Engineer: The target is an ABM domain-containing protein from unclassified Acidobacteriota: MFVRKVTTLLKPNSISKFSRLMEQEVIPMLRKQDGFQDELTFFDPSEDGVTGISLWDKASNAEIYSRETYPAVLEKLAVLIEGTPKVDTYETLNSTFHKSATTLAAVA

The starting binder is a nanobody: QVQLVESGGGLVQPRGSLRLSCAASGFTSSIKVMSWYRQAPGKEREMVSTIFFLSGIKNYSDSVKGRFTISRDNAKNTVYLHMNSLKPEDTAVYYCNALTPSSQPWGQGTQVTVSS

The two are predicted to dock like this:
Amino acid sequence: MFVRKVTTLLKPNSISKFSRLMEQEVIPMLRKQDGFQDELTFFDPSEDGVTGISLWDKASNAEIYSRETYPAVLEKLAVLIEGTPKVDTYETLNSTFHKSATTLAAVA
Amino acid sequence: QVQLVESGGGLVQPRGSLRLSCAASGFTSSIKVMSWYRQAPGKEREMVSTIFFLSGIKNYSDSVKGRFTISRDNAKNTVYLHMNSLKPEDTAVYYCNALTPSSQPWGQGTQVTVSS
Repeated sequence: MFVRKVTTLLKPNSISKFSRLMEQEVIPMLRKQDGFQDELTFFDPSEDGVTGISLWDKASNAEIYSRETYPAVLEKLAVLIEGTPKVDTYETLNSTFHKSATTLAAVA
Repeated sequence: QVQLVESGGGLVQPRGSLRLSCAASGFTSSIKVMSWYRQAPGKEREMVSTIFFLSGIKNYSDSVKGRFTISRDNAKNTVYLHMNSLKPEDTAVYYCNALTPSSQPWGQGTQVTVSS
């Protein structure tokens, strides 16, 4: 499994609007992507920032999403966020979300 | 690859004005977002302003809102930061950042010094 992590700050008082936009527009777009597995979006209530973690079956599908669909997702979010979102990617070592056995092969 | 070069920094008096430039080169058509950040000595780098290329939405930190303006010249692949009503607190190295599908390159920075 391949992990795509996005971290960003939100404009003041935007958590509820962000959650609705994710649920109503962004998550439906993600569900249509080849290789999409899961999405977890969370925040610390004492902070202004949010983190979104998307899980993909393999890196190439996450790369296609990043190139072809994420720009449109980013533009939907632009009215709610401050700054440039930070995007990081990872190979999965262990997971209970989906097909956790496949993570043992990807140490490097 | 995308390379970014900042210019236009310098020494300026309080309440003065300055224009910073961030010139992009390389695969510039891949750029989706450009931002200005700044870092004062001993502090973390902080966001100043951002422009989203598709929508044209512009964001500003509260500390610069009303004083700074971000703009873009697509023909020159350049983003500007117009700084007005400068304060000593604006003294920092200003960095340009871009977001592409595959990378988030930074420029080398340009020094802005607002003397008291």

Where do they meet?

Analyst: The site spans the target's helical residues between S66 and A78, loop residues K11 and I81 to P85, and strand residues R4 and V87. Numbering is sequential, not an antibody scheme. All structures and outcomes here are computed, not measured.

Engineer: In the binder's CDR2, is F52→L with N59→R a gain-of-affinity pair?

Analyst: No, predicted affinity falls sharply. Originally, F52 rests against target L74, A78 and I81, while N59 hydrogen-bonds to target K11 and the I81 backbone. The variant cannot be placed reliably, and neither substitution can be singled out.

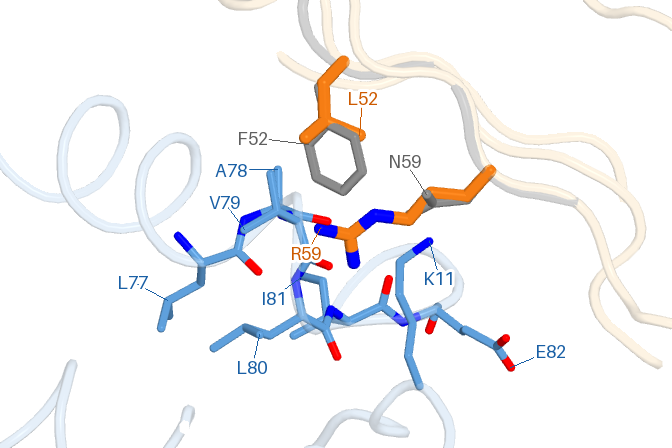
F52→L and N59→R overlaid on the earlier pose near target K11, A78 and I81, with old side chains gray, new ones orange and target residues blue. Each close-up shows one of several predicted models, with close polar atoms joined by dashes; the text counts only contacts that most of the models share.

Engineer: Tell me whether L99→F with Q104→T, in CDR3, leaves binding better or worse.

Analyst: Better, by prediction, so both carry forward. L99 touches only target T84, whereas F99 also reaches Y70, L74 and V87. T104 gives up hydrogen bonds to the target backbone at P85 and V87. The ring may more than compensate by filling a hydrophobic patch, though its contribution isn't isolated.

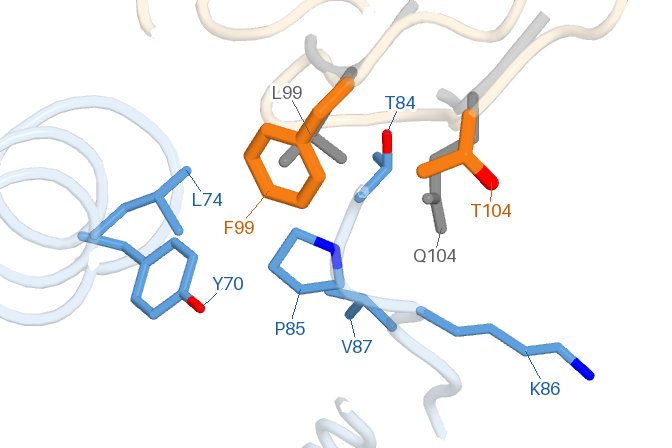
L99→F and Q104→T beside target Y70, L74, T84 and V87.

Engineer: Is the design with F52→L, I57→Y and P101→G an upgrade or a downgrade?

Analyst: A large predicted downgrade. L52 loses target L74 and I81, although Y57 gains a hydrogen bond to target K11. In CDR3, G101 trades packing against target R67 for a backbone bond to R4. Reduced hydrophobic cover and a floppier loop could both contribute.

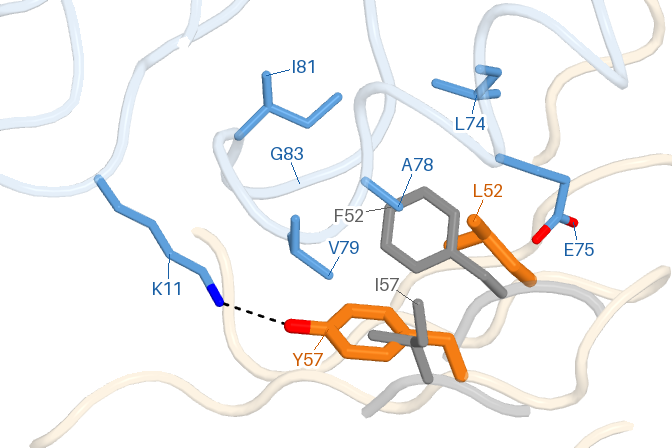
F52→L and I57→Y near target K11, L74, A78 and I81.

Engineer: True or false: the design with F52→L and L54→I binds less tightly than the best design so far.

Analyst: True, far less tightly in the prediction, with no dependable placement. Besides losing the F52 ring, it moves a side-chain branch next to the backbone at 54, which might disturb that backbone's hydrogen bond to target E75.

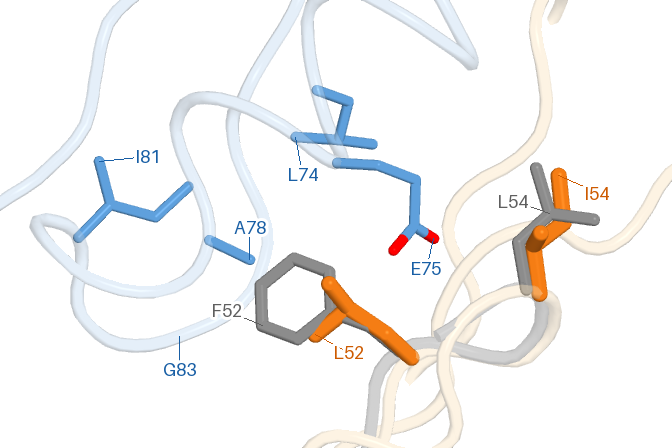
F52→L and L54→I overlaid on the earlier pose near target L74, E75 and A78.

Engineer: Is the S55→K variant a stronger binder?

Analyst: No, it is predicted to be much weaker, and its position is uncertain. S55 in CDR2 hydrogen-bonds to target E75 through both backbone and side chain. Lysine offers a complementary charge, but in this design that apparently cannot replace the small hydroxyl.

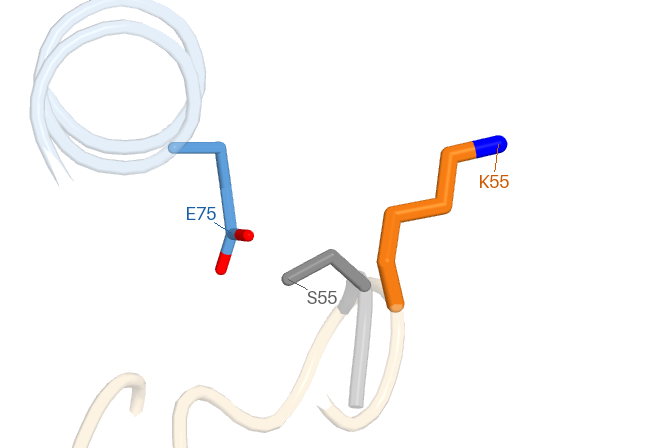
S55→K overlaid on the earlier pose beside target E75.

Engineer: Does F99→P with P101→K weaken the interaction?

Analyst: Yes, severely in the model, leaving no trustworthy arrangement. Proline removes the ring that meets target Y70 and L74, and lysine puts a positive charge where P101 meets target R67. Either could hurt, as could a reshaped CDR3.

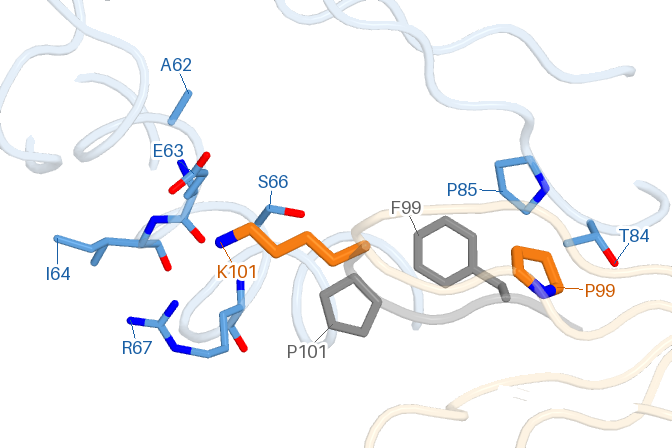
F99→P and P101→K overlaid on the earlier pose near target S66, R67 and T84.

Engineer: Do T50→N, L54→R and A98→N together gain affinity?

Analyst: No, computed affinity drops steeply. Beforehand, T50 lies against target G83, L54 against E75, and A98 only grazes T84. Larger, more polar side chains may fit poorly, but without a credible complex the cause stays open.

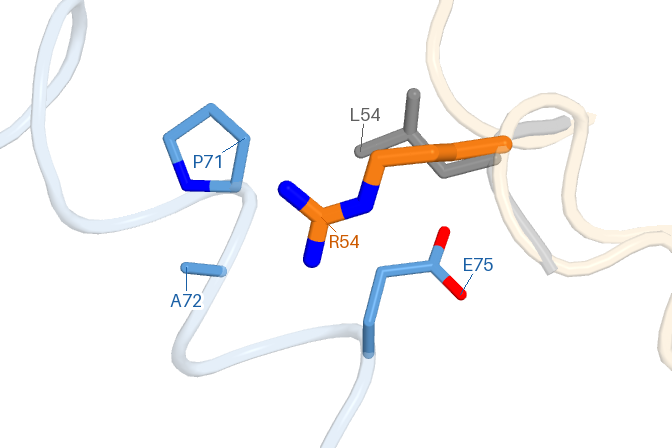
L54→R overlaid on the earlier pose near target P71, A72 and E75.

Engineer: Does M34→V with F99→L leave binding better or worse?

Analyst: Worse, as modelled. V34 in CDR1 only brushes target T84, where methionine makes no steady contact. L99 keeps target T84 but loses Y70, L74 and V87. That again suggests the ring matters, though V34 may share the blame.

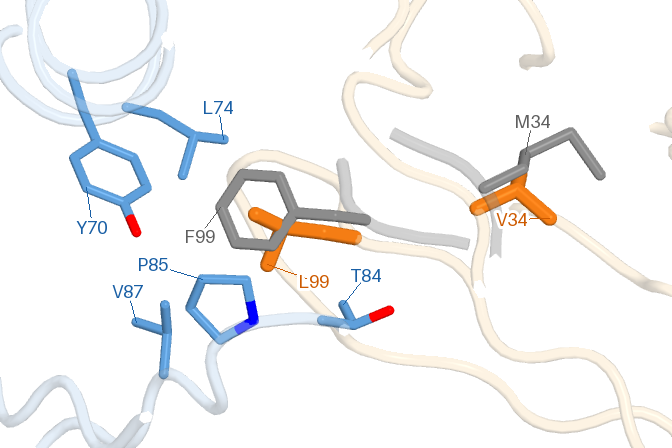
M34→V and F99→L near target Y70, L74, T84 and V87.

Engineer: Is P101→A an upgrade or a downgrade?

Analyst: A predicted downgrade. Alanine keeps both the backbone hydrogen bond to target S66 and the packing against R67, so contacts don't explain it. Proline's rigidity may help hold CDR3 in shape.

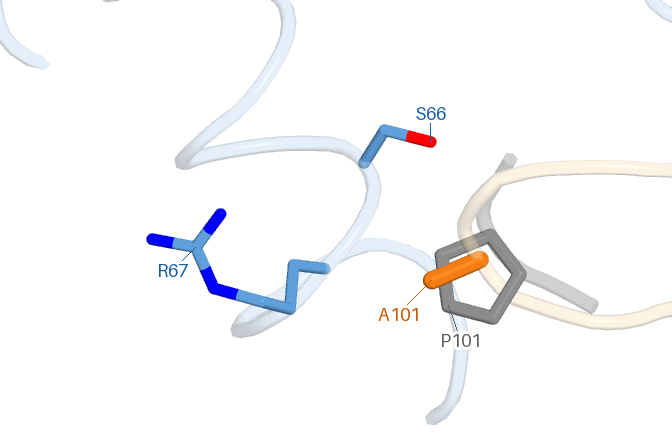
P101→A beside target S66 and R67.

Engineer: True or false: the V33→M variant binds less tightly.

Analyst: False; it is predicted to bind more tightly and becomes the best design so far. In CDR1, valine touches only target L74, while methionine extends to T84 and P85 as well. Its longer, flexible chain seems to bridge helix and loop.

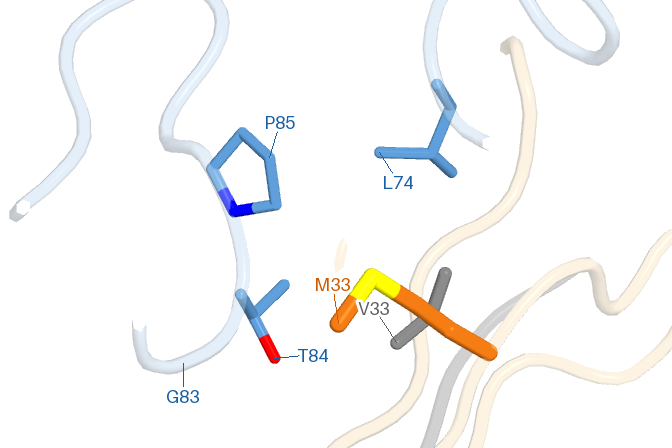
V33→M beside target L74, T84 and P85.

Engineer: Next door, does K32→Y make a stronger binder?

Analyst: Yes, stronger by prediction, and it stays. Lysine meets only target P71. Tyrosine lies against Y70, P71 and L74 and hydrogen-bonds to target S66's side chain and backbone. A ring tipped with a hydroxyl plausibly suits this hydrophobic surface with a polar edge.

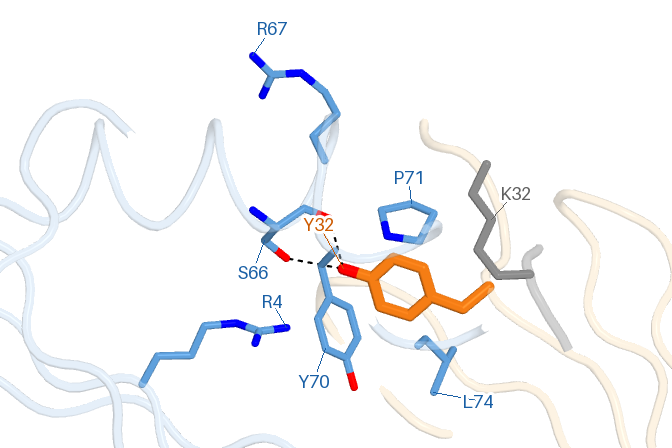
K32→Y among target S66, Y70, P71 and L74.

Engineer: Do S29→D, S55→K and T100→A together weaken the interaction?

Analyst: No, the modelled interaction tightens, and all three are kept. D29 in CDR1 forms a salt bridge with target R67, where serine has no lasting contact. K55 loses serine's side-chain bond to target E75 but keeps the backbone bond and packs there, while binder F53 adds another backbone bond to E75. Position 100 makes no steady contact either way. Since S55→K alone fares badly, the salt bridge may be compensating, but no design isolates it.

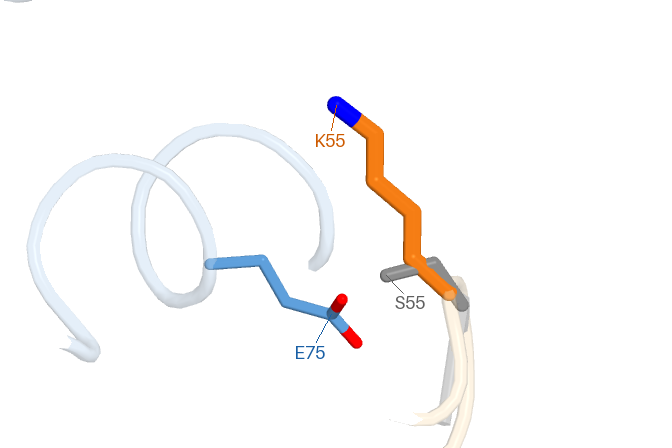
S55→K beside target E75.

Engineer: Is F52→S with N59→Y a gain-of-affinity pair?

Analyst: No, expected affinity is far lower. S52 hydrogen-bonds to target E75 but abandons L74 and A78. Y59 swaps a bond to the target A78 backbone for packing, and binder M33 loses target T84 and P85. One polar bond seems poor compensation for the lost nonpolar contact.

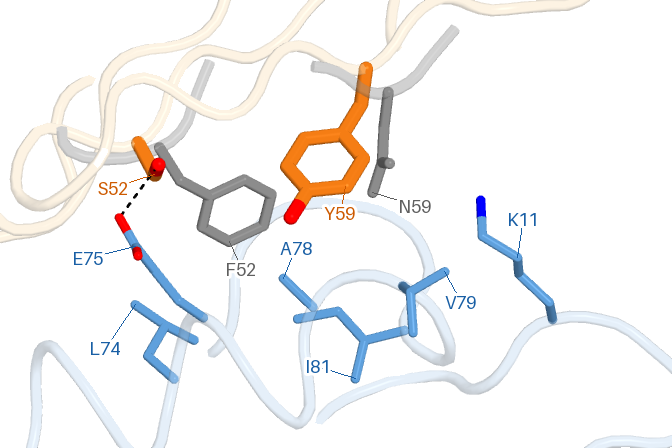
F52→S and N59→Y near target L74, E75 and A78.

Engineer: Tell me whether P101→W leaves binding better or worse.

Analyst: Worse, by prediction. Tryptophan meets target E63 and S66 instead of R67. Binder Y32 loses its packing and side-chain bond with S66, and F53 its bond to target E75. The bulky ring may be crowding Y32.

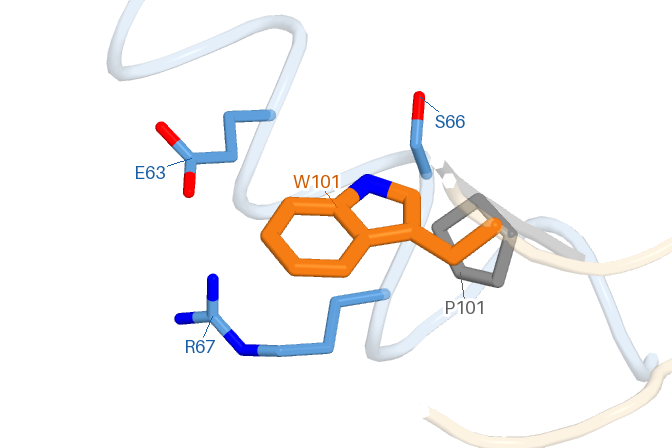
P101→W near target E63, S66 and R67.

Engineer: Is M33→T an upgrade or a downgrade?

Analyst: A downgrade in the model. Threonine merely skims target L74 and loses methionine's contacts with T84 and P85. Like valine, it is probably too short to reach that loop.

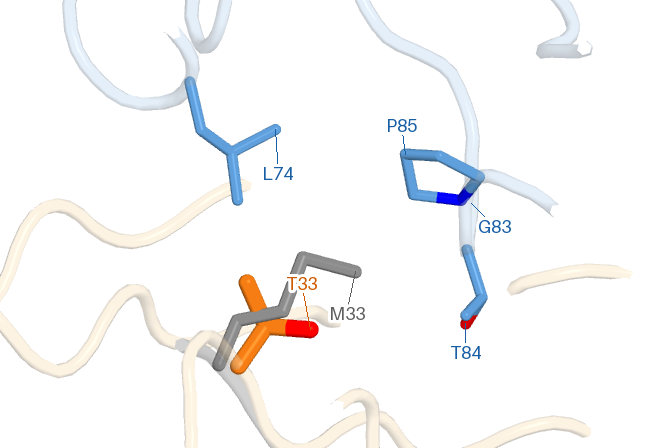
M33→T near target L74, T84 and P85.

Engineer: True or false: the design with F52→E and L54→V binds less tightly.

Analyst: True, predicted binding is much weaker, with no convincing placement. F52 covers target L74, E75 and A78, and L54 covers target P71, A72 and E75. Glutamate could repel E75, and valine has less reach, but their effects can't be separated.

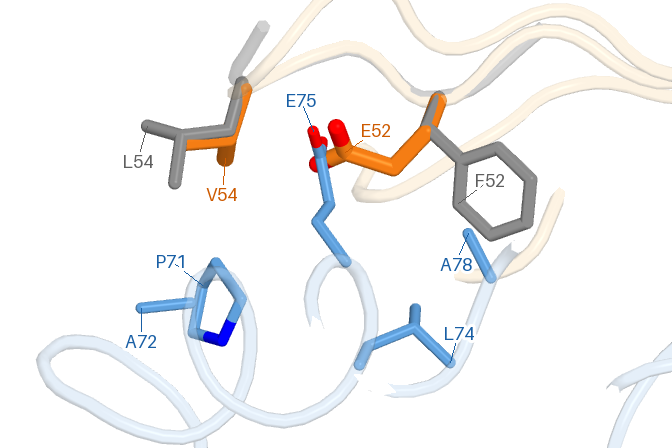
F52→E and L54→V overlaid on the earlier pose near target P71, L74, E75 and A78.

Engineer: Which design is best overall?

Analyst: The one carrying S29→D, K32→Y, V33→M, S55→K, L99→F, T100→A and Q104→T. It is predicted to bind far better than the start, with a confidently modelled interface: QVQLVESGGGLVQPRGSLRLSCAASGFTDSIYMMSWYRQAPGKEREMVSTIFFLKGIKNYSDSVKGRFTISRDNAKNTVYLHMNSLKPEDTAVYYCNAFAPSSTPWGQGTQVTVSS

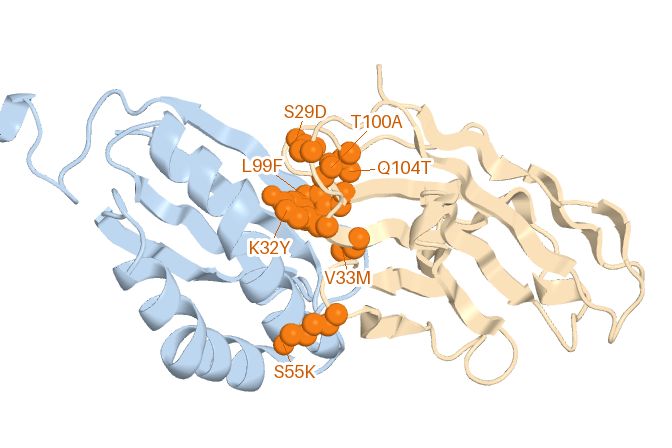
The final complex, with the target pale blue, the binder pale orange and changed side chains as orange spheres.

Engineer: What does this target want from a binder?

Analyst: The predictions favor broad hydrophobic cover of its helix and adjoining loop. On the binder, that means tyrosine at 32, which also bonds to target S66, a long nonpolar chain at 33, and probably phenylalanines at 52 and 99, though those only change alongside other residues. They also favor proline at 101, CDR2 backbone bonds to target E75, and possibly an acid at 29 facing target R67. They disfavor shortening 33, replacing P101, introducing K55 alone, and combinations that remove the ring at 52 or 99 or replace L54.